Designing a nanobody against a Citrus S-protein homolog

The site on this Citrus S-protein homolog poses a problem of backbone chemistry. An exposed strand offers amide and carbonyl groups that a binder must pair with in place of water, while its side chains fit among polar, charged and hydrophobic neighbours. All structures and binding outcomes here come from computation, and none from experiment.

Target sequence: MLLLSLIISSMCMMSNAVRRRQVNITNKVGKNVLVRCRSKNDDLHEHLLRNDQTYSFSFKHNIFRTTLFFCRFTWDDKLHCFNIYDAHRDACTNCNWSFFTDGPCLAETPKNKTTCFIYH

Starting nanobody: QVQLQESGGGLVQAGGSLRLSCAASRSISSFDGINWYRQPPGMQRELVATIYKDGTINYADSVKGRFTISRDRARNTVYLQMNSLKPEDTGVYYCNAAEIDISRRKVIFYWGQGTQVTVSS

Computed backbone of the complex, before any changes:
Amino acid sequence: MLLLSLIISSMCMMSNAVRRRQVNITNKVGKNVLVRCRSKNDDLHEHLLRNDQTYSFSFKHNIFRTTLFFCRFTWDDKLHCFNIYDAHRDACTNCNWSFFTDGPCLAETPKNKTTCFIYH
Amino acid sequence: QVQLQESGGGLVQAGGSLRLSCAASRSISSFDGINWYRQPPGMQRELVATIYKDGTINYADSVKGRFTISRDRARNTVYLQMNSLKPEDTGVYYCNAAEIDISRRKVIFYWGQGTQVTVSS
Repeated sequence: MLLLSLIISSMCMMSNAVRRRQVNITNKVGKNVLVRCRSKNDDLHEHLLRNDQTYSFSFKHNIFRTTLFFCRFTWDDKLHCFNIYDAHRDACTNCNWSFFTDGPCLAETPKNKTTCFIYH
Repeated sequence: QVQLQESGGGLVQAGGSLRLSCAASRSISSFDGINWYRQPPGMQRELVATIYKDGTINYADSVKGRFTISRDRARNTVYLQMNSLKPEDTGVYYCNAAEIDISRRKVIFYWGQGTQVTVSS
């Protein structure tokens, strides 16, 4: 019983990918948008997103909760910026963002909740 | 843990009336605004009516003069009275409550599951 509990705990942490996070970013601006996201250690480079197109990336969660991804969204020759993942703000394991002209919105748990922000 | 439950939808003939209700699990006075949205078949969800905390009301142009939003604080419920219904009013109607957090520069929206309204010609 004790050994099985330890194995199950270990396997659960490994299989749950406790250190993995995924960010999904869907373009809801109605125009083509250039997106570039960066963290301290990673540059995800520029991506052209058509309206309703989703860009996704994943990373290992830092146990000290210091991970930050900053994104630039460009349309109509204007820059819009937002921290799309902030380990101190965000608790989601699979973070579903939709970005609009007025700001990005996060689909929350419970599933009937949406939180919207203003671009930086 | 905010729950919103819509009711009162159904099938009605053109020219008829329906009254939708939205019961909240939290005091409706605690929200900055309560909205009705609708989603017609195959179309995007659209705002229909808003009642703000201070009692200010706004309507979409397509429903002005036919729809009335109201609230009953004692029953903790918001209503949408829909008169002179047209086939183009057909869709799923959603209740929505908004909380504004100015200090964190965000708005939290809570959604109901929706209620179907079908207007036959």

Residues are numbered sequentially along each chain, not by an antibody scheme. At the start, the binder's CDR3 loop runs alongside the target strand, with Val107 and Phe109 making backbone hydrogen bonds to target Cys116 and Thr114. Binder framework residues Val2 and Trp111 hydrogen-bond to target Asn112. Every mutation below is in the binder's CDR3 and is made on, and compared with, the best design so far.

1. What does Arg105Pro do to the starting design? The predicted effect is strongly negative. Arginine packed against target Ile118, whereas the proline design has no reliable pose. Proline restricts the backbone and lacks an amide hydrogen, so it may distort the loop's approach to the strand.

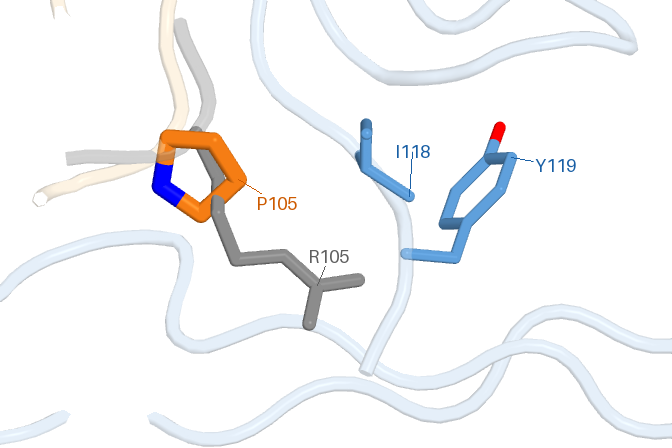
Arg105Pro near target Ile118 and Tyr119, with the old side chain in gray, the new one in orange and target residues in blue. Throughout, dashed lines are the polar contacts of just the one model drawn; a bond that most other predictions lack is treated as absent in the text.

2. How does Lys106Tyr + Val107Glu fare? It is predicted to be highly deleterious. Lysine lay against target Thr115 and Phe117, and valine paired with the Cys116 backbone, but now the binder cannot be placed with confidence. The bulky ring, the new negative charge or both could be responsible.

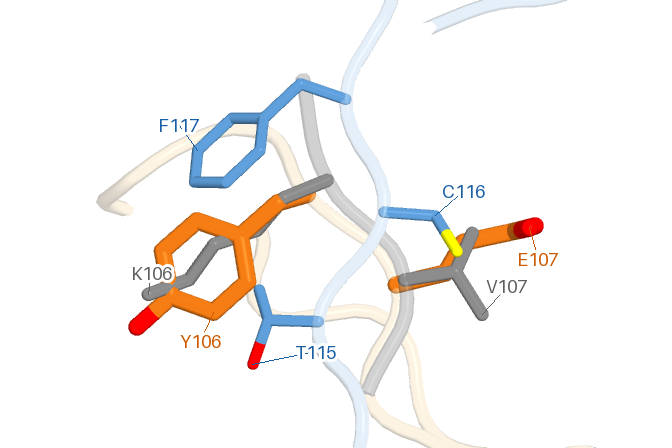
Lys106Tyr + Val107Glu laid onto the earlier design's pose, beside target Thr115, Cys116 and Phe117.

3. What follows from Tyr110Ile, at the end of the loop? This mutation is predicted to be neutral. Tyrosine packed on target Lys113, while isoleucine only grazes Asn112, and binder Trp111 loses a hydrogen bond to that asparagine. The contacts do not explain why these losses cost so little.

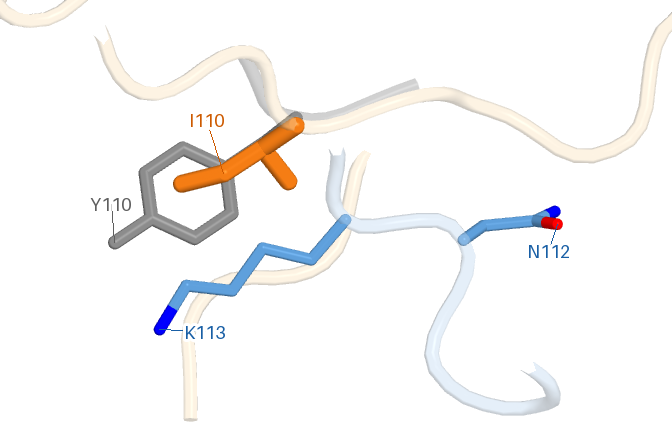
Tyr110Ile with target Asn112 and Lys113.

4. What happens with Arg105Tyr + Phe109Trp? The predicted effect is large and negative. Arginine rested on target Ile118, and phenylalanine on Cys116 beside its backbone bond to Thr114. No dependable pose remains. Tryptophan may be too large here, but its effect cannot be separated from the tyrosine's.

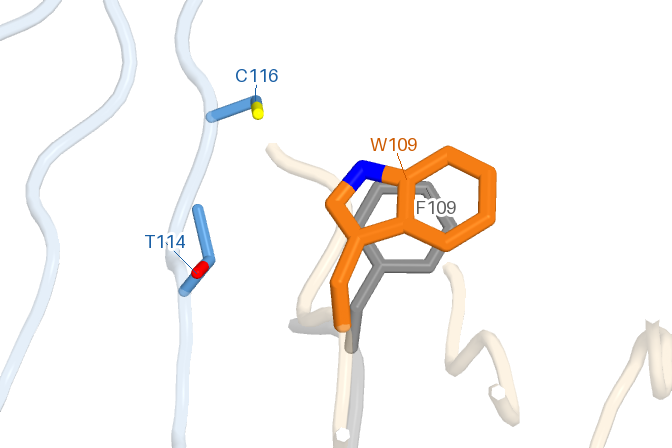
Phe109Trp with target Thr114 and Cys116.

5. Does the extra carbon of Val107Leu matter? The mutation is predicted to be deleterious. Valine paired with the backbone of target Cys116, and with leucine the pose becomes uncertain. Valine branches at its beta carbon, which favors an extended strand, so leucine may support that pairing less well.

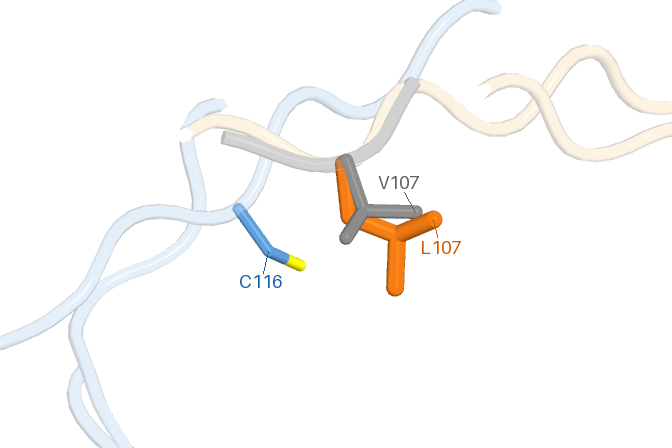
Val107Leu next to target Cys116.

6. How does Arg105Leu + Phe109Tyr compare? Its predicted effect is negative. The original residues touched target Ile118, Thr114 and Cys116, but the new pair cannot be located reliably. Either the loss of arginine's charge and reach or the added hydroxyl on the ring could account for this.

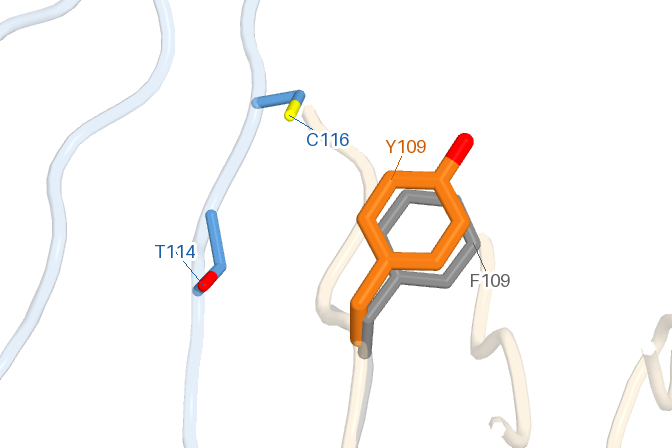
Phe109Tyr alongside target Thr114 and Cys116.

7. What comes of shrinking both residues with Arg105Asn + Phe109Gly? The pair is predicted to be strongly deleterious, and it yields no trustworthy pose. Glycine removes the ring that covered target Cys116 and may loosen the pairing with Thr114. Asparagine may fall short of Ile118, so the cause stays open.

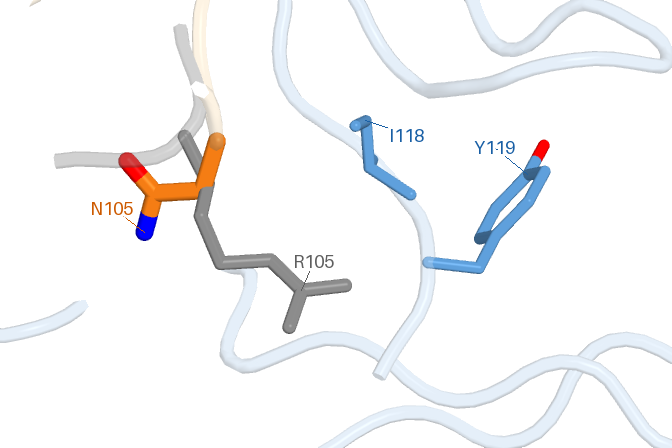
Arg105Asn near target Ile118 and Tyr119.

8. What does Phe109His do alone? The predicted effect is positive, and this becomes the best design so far. Histidine keeps the backbone bond to target Thr114 and the packing on Cys116, and now packs against Thr114 as well. A smaller, polar ring plausibly suits the threonine while still covering the cysteine.

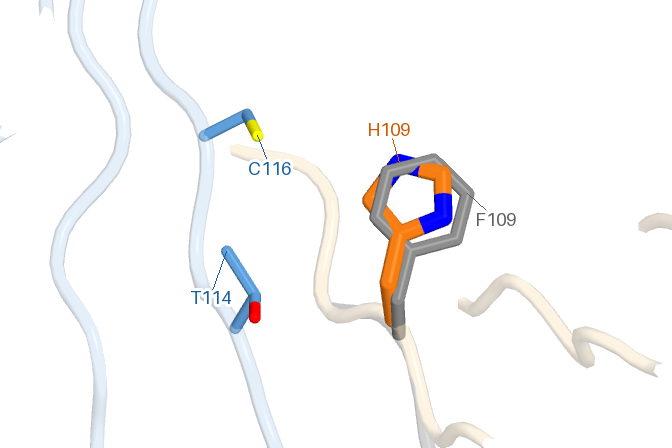
Phe109His with target Thr114 and Cys116.

9. With His109 in place, what is the effect of Ile108Thr? It is predicted to be neutral and is not kept. Threonine packs on target Lys113 as isoleucine did. Both are beta-branched, which suggests that shape counts for more than hydrophobicity here.

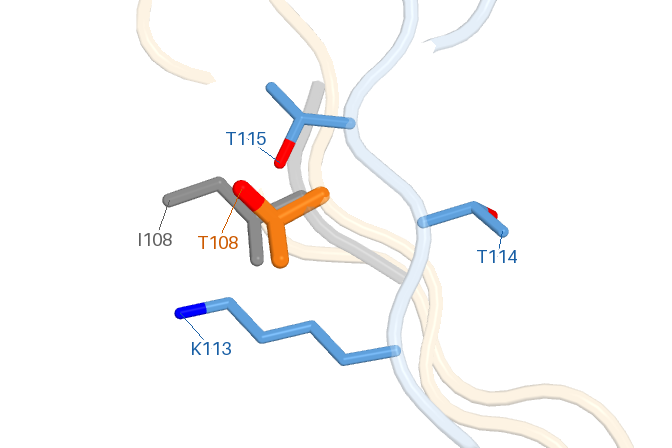
Ile108Thr beside target Lys113, Thr114 and Thr115.

10. Where does Lys106Thr + Tyr110Trp lead? It is predicted to be strongly beneficial, and both mutations are carried forward. Threonine retains lysine's contacts with target Thr115 and Phe117 and adds Cys116. Tryptophan keeps tyrosine's contact with target Lys113 and also reaches Pro110. Broad aromatic faces pack well against proline rings and lysine chains, but neither mutation can be credited alone.

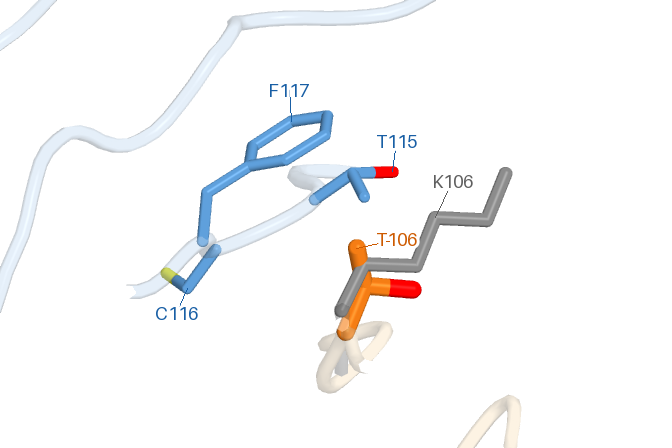
Lys106Thr with target Thr115, Cys116 and Phe117.

11. How does this design respond to Thr106Trp + Ile108Ser? The predicted effect is sharply negative. Threonine lay along target Thr115, Cys116 and Phe117, and isoleucine on Lys113, but the variant has no convincing placement. Tryptophan may crowd the strand, or serine may offer too little packing and strand support.

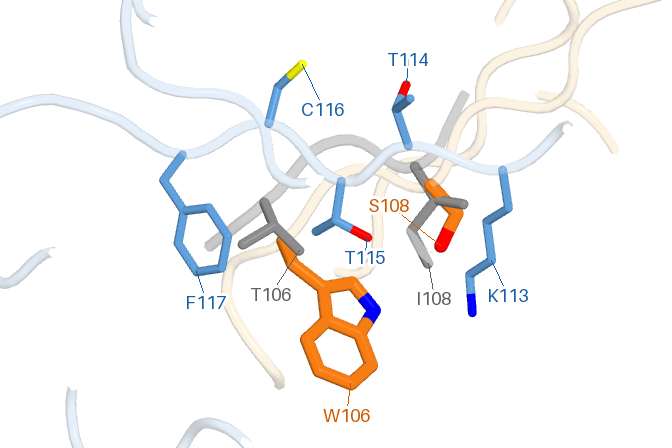
Thr106Trp + Ile108Ser laid onto the earlier design's pose, with target Lys113 through Phe117.

12. What about His109Lys + Trp110Tyr? This pair is predicted to be very deleterious. Lysine preserves histidine's backbone bond to target Thr114 and its contact with Cys116, while tyrosine holds Lys113 but loses target Pro110. The smaller aromatic surface and a flexible, charged chain in place of a ring may each contribute.

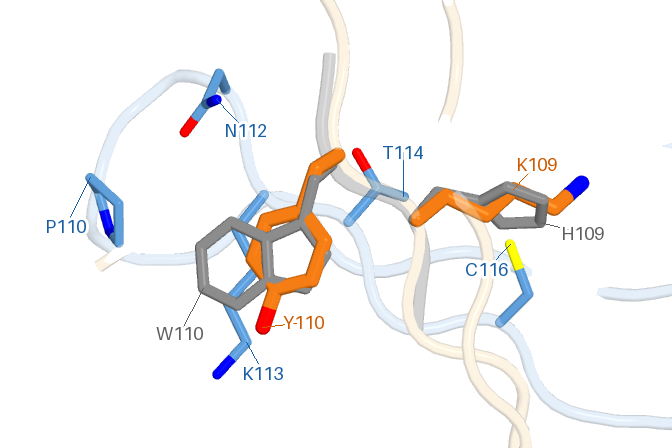
His109Lys + Trp110Tyr with target Pro110, Asn112, Lys113, Thr114 and Cys116.

13. What results from Ile108Leu + His109Phe? The predicted effect is negative and large. Leucine still meets target Lys113, phenylalanine keeps the contacts with Thr114 and Cys116, and binder Arg105 even regains its packing on target Ile118. These contacts do not explain the drop, though it agrees with the earlier preference for histidine.

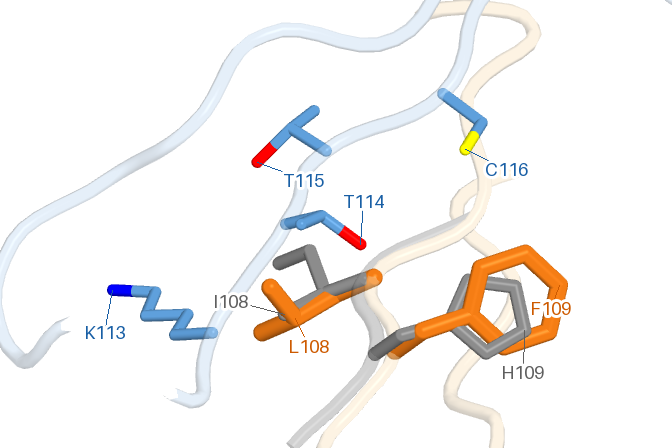
Ile108Leu + His109Phe beside target Lys113 through Cys116.

14. How does Val107Thr fare? It is predicted to be neutral, so valine stays. The backbone bond to target Cys116 persists. Threonine shares valine's branching and leucine does not, which supports the idea that this position mainly holds the strand's shape.

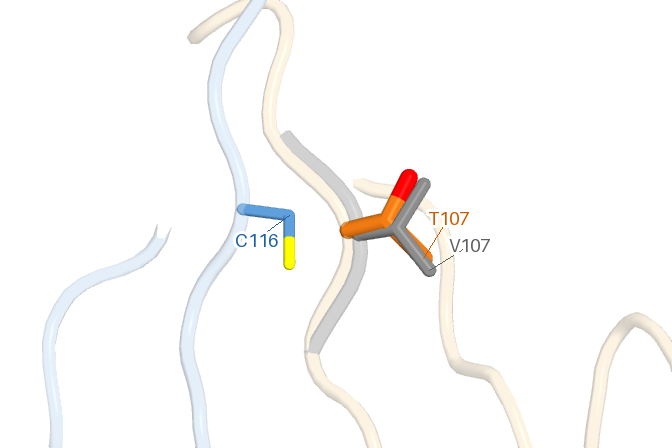
Val107Thr next to target Cys116.

15. What does Arg105Ile do by itself? Its predicted effect is negative. In the best design so far, arginine only brushes target Ile118, and isoleucine does the same, so direct contact offers no explanation. Arginine's charge or its influence on the loop's conformation may matter instead.

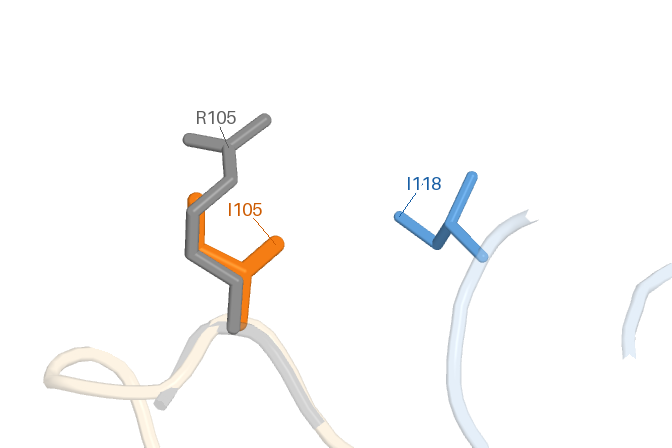
Arg105Ile near target Ile118.

16. And Ile108Leu on its own? It is predicted to be deleterious, although both isomers pack on target Lys113. Since threonine was tolerated, beta branching again seems the likely preference. The loss is smaller than in design 13, suggesting that His109Phe added to the cost there.

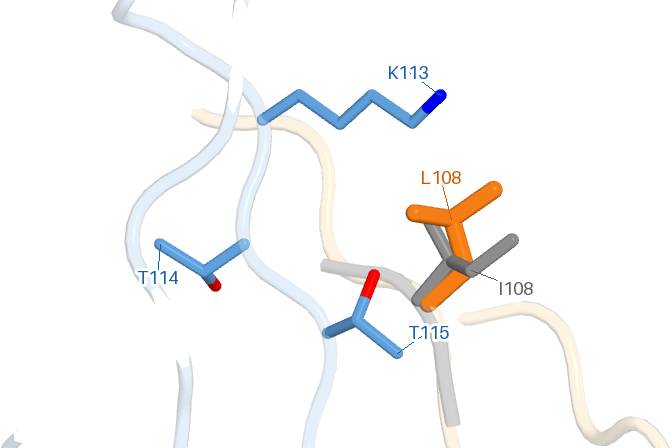
Ile108Leu beside target Lys113, Thr114 and Thr115.

17. What is the effect of Thr106Leu? The prediction is neutral, and threonine is retained. Leucine keeps the packing on target Thr115 and Phe117 but gives up Cys116, so that contact appears to contribute little.

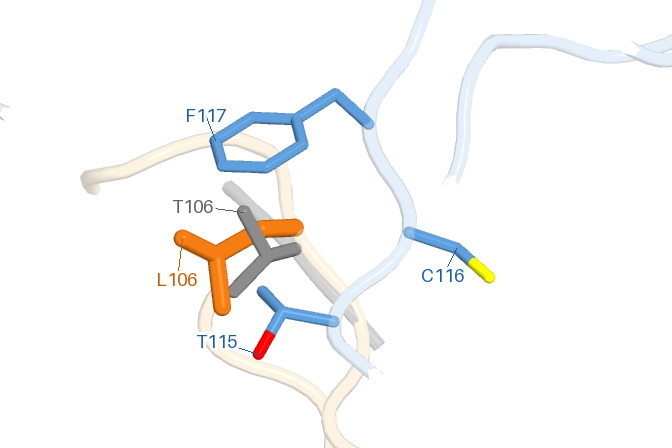
Thr106Leu with target Thr115, Cys116 and Phe117.

18. What if Thr106Gly removes the side chain? The mutation is predicted to be beneficial and is kept. Glycine makes only faint contact with target Thr115, Cys116 and Phe117, where threonine packed. However, binder Arg104 now packs on target Arg89, forms a salt bridge with Glu108 and hydrogen-bonds to Thr115. Glycine probably gives the arginine the room or backbone freedom to reach them.

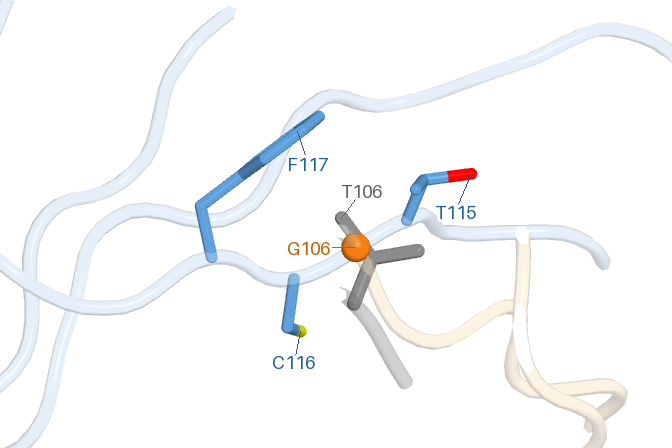
Thr106Gly with target Thr115, Cys116 and Phe117.

The best design overall is design 18, which carries Lys106Gly + Phe109His + Tyr110Trp. It has a confidently modelled interface and is predicted to bind far better than the start.

Final nanobody: QVQLQESGGGLVQAGGSLRLSCAASRSISSFDGINWYRQPPGMQRELVATIYKDGTINYADSVKGRFTISRDRARNTVYLQMNSLKPEDTGVYYCNAAEIDISRRGVIHWWGQGTQVTVSS

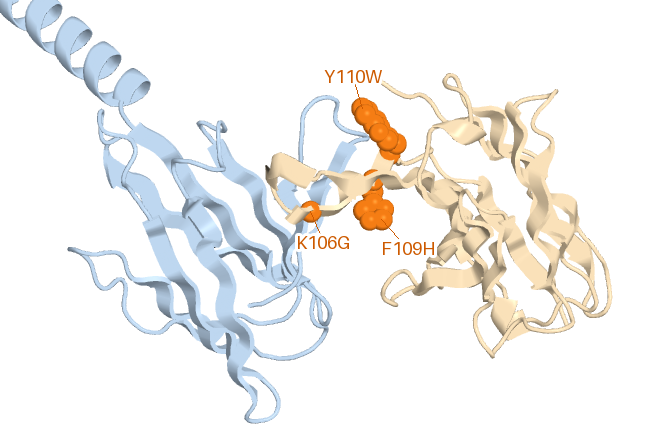
The final complex, with the target in pale blue, the binder in pale orange and side chains that differ from the start as orange spheres.

The predictions favor a binder that pairs with the target strand, through backbone bonds from binder positions 107, 109 and 111 to target Cys116, Thr114 and Asn112. The framework adds support, with Gln1 on target Pro110, Val2 bonded to Asn112 and Gln44 bonded to the backbone of Lys28 and Val29.

Among binder side chains, the predictions favor beta-branched residues at 107 and 108, where threonine is tolerated, and histidine at 109 over target Cys116. Tryptophan at 110 spans target Pro110 and Lys113, although its benefit was seen only alongside another mutation. Glycine is preferred at 106, apparently letting Arg104 lie on target Thr115 and Phe117 and pair with Glu108.

They disfavor leucine at 107 or 108, and every design that replaced Arg105 fared worse. Large aromatics at 106 and tryptophan, tyrosine, glycine or lysine at 109 also look risky, though these appeared only in paired mutations.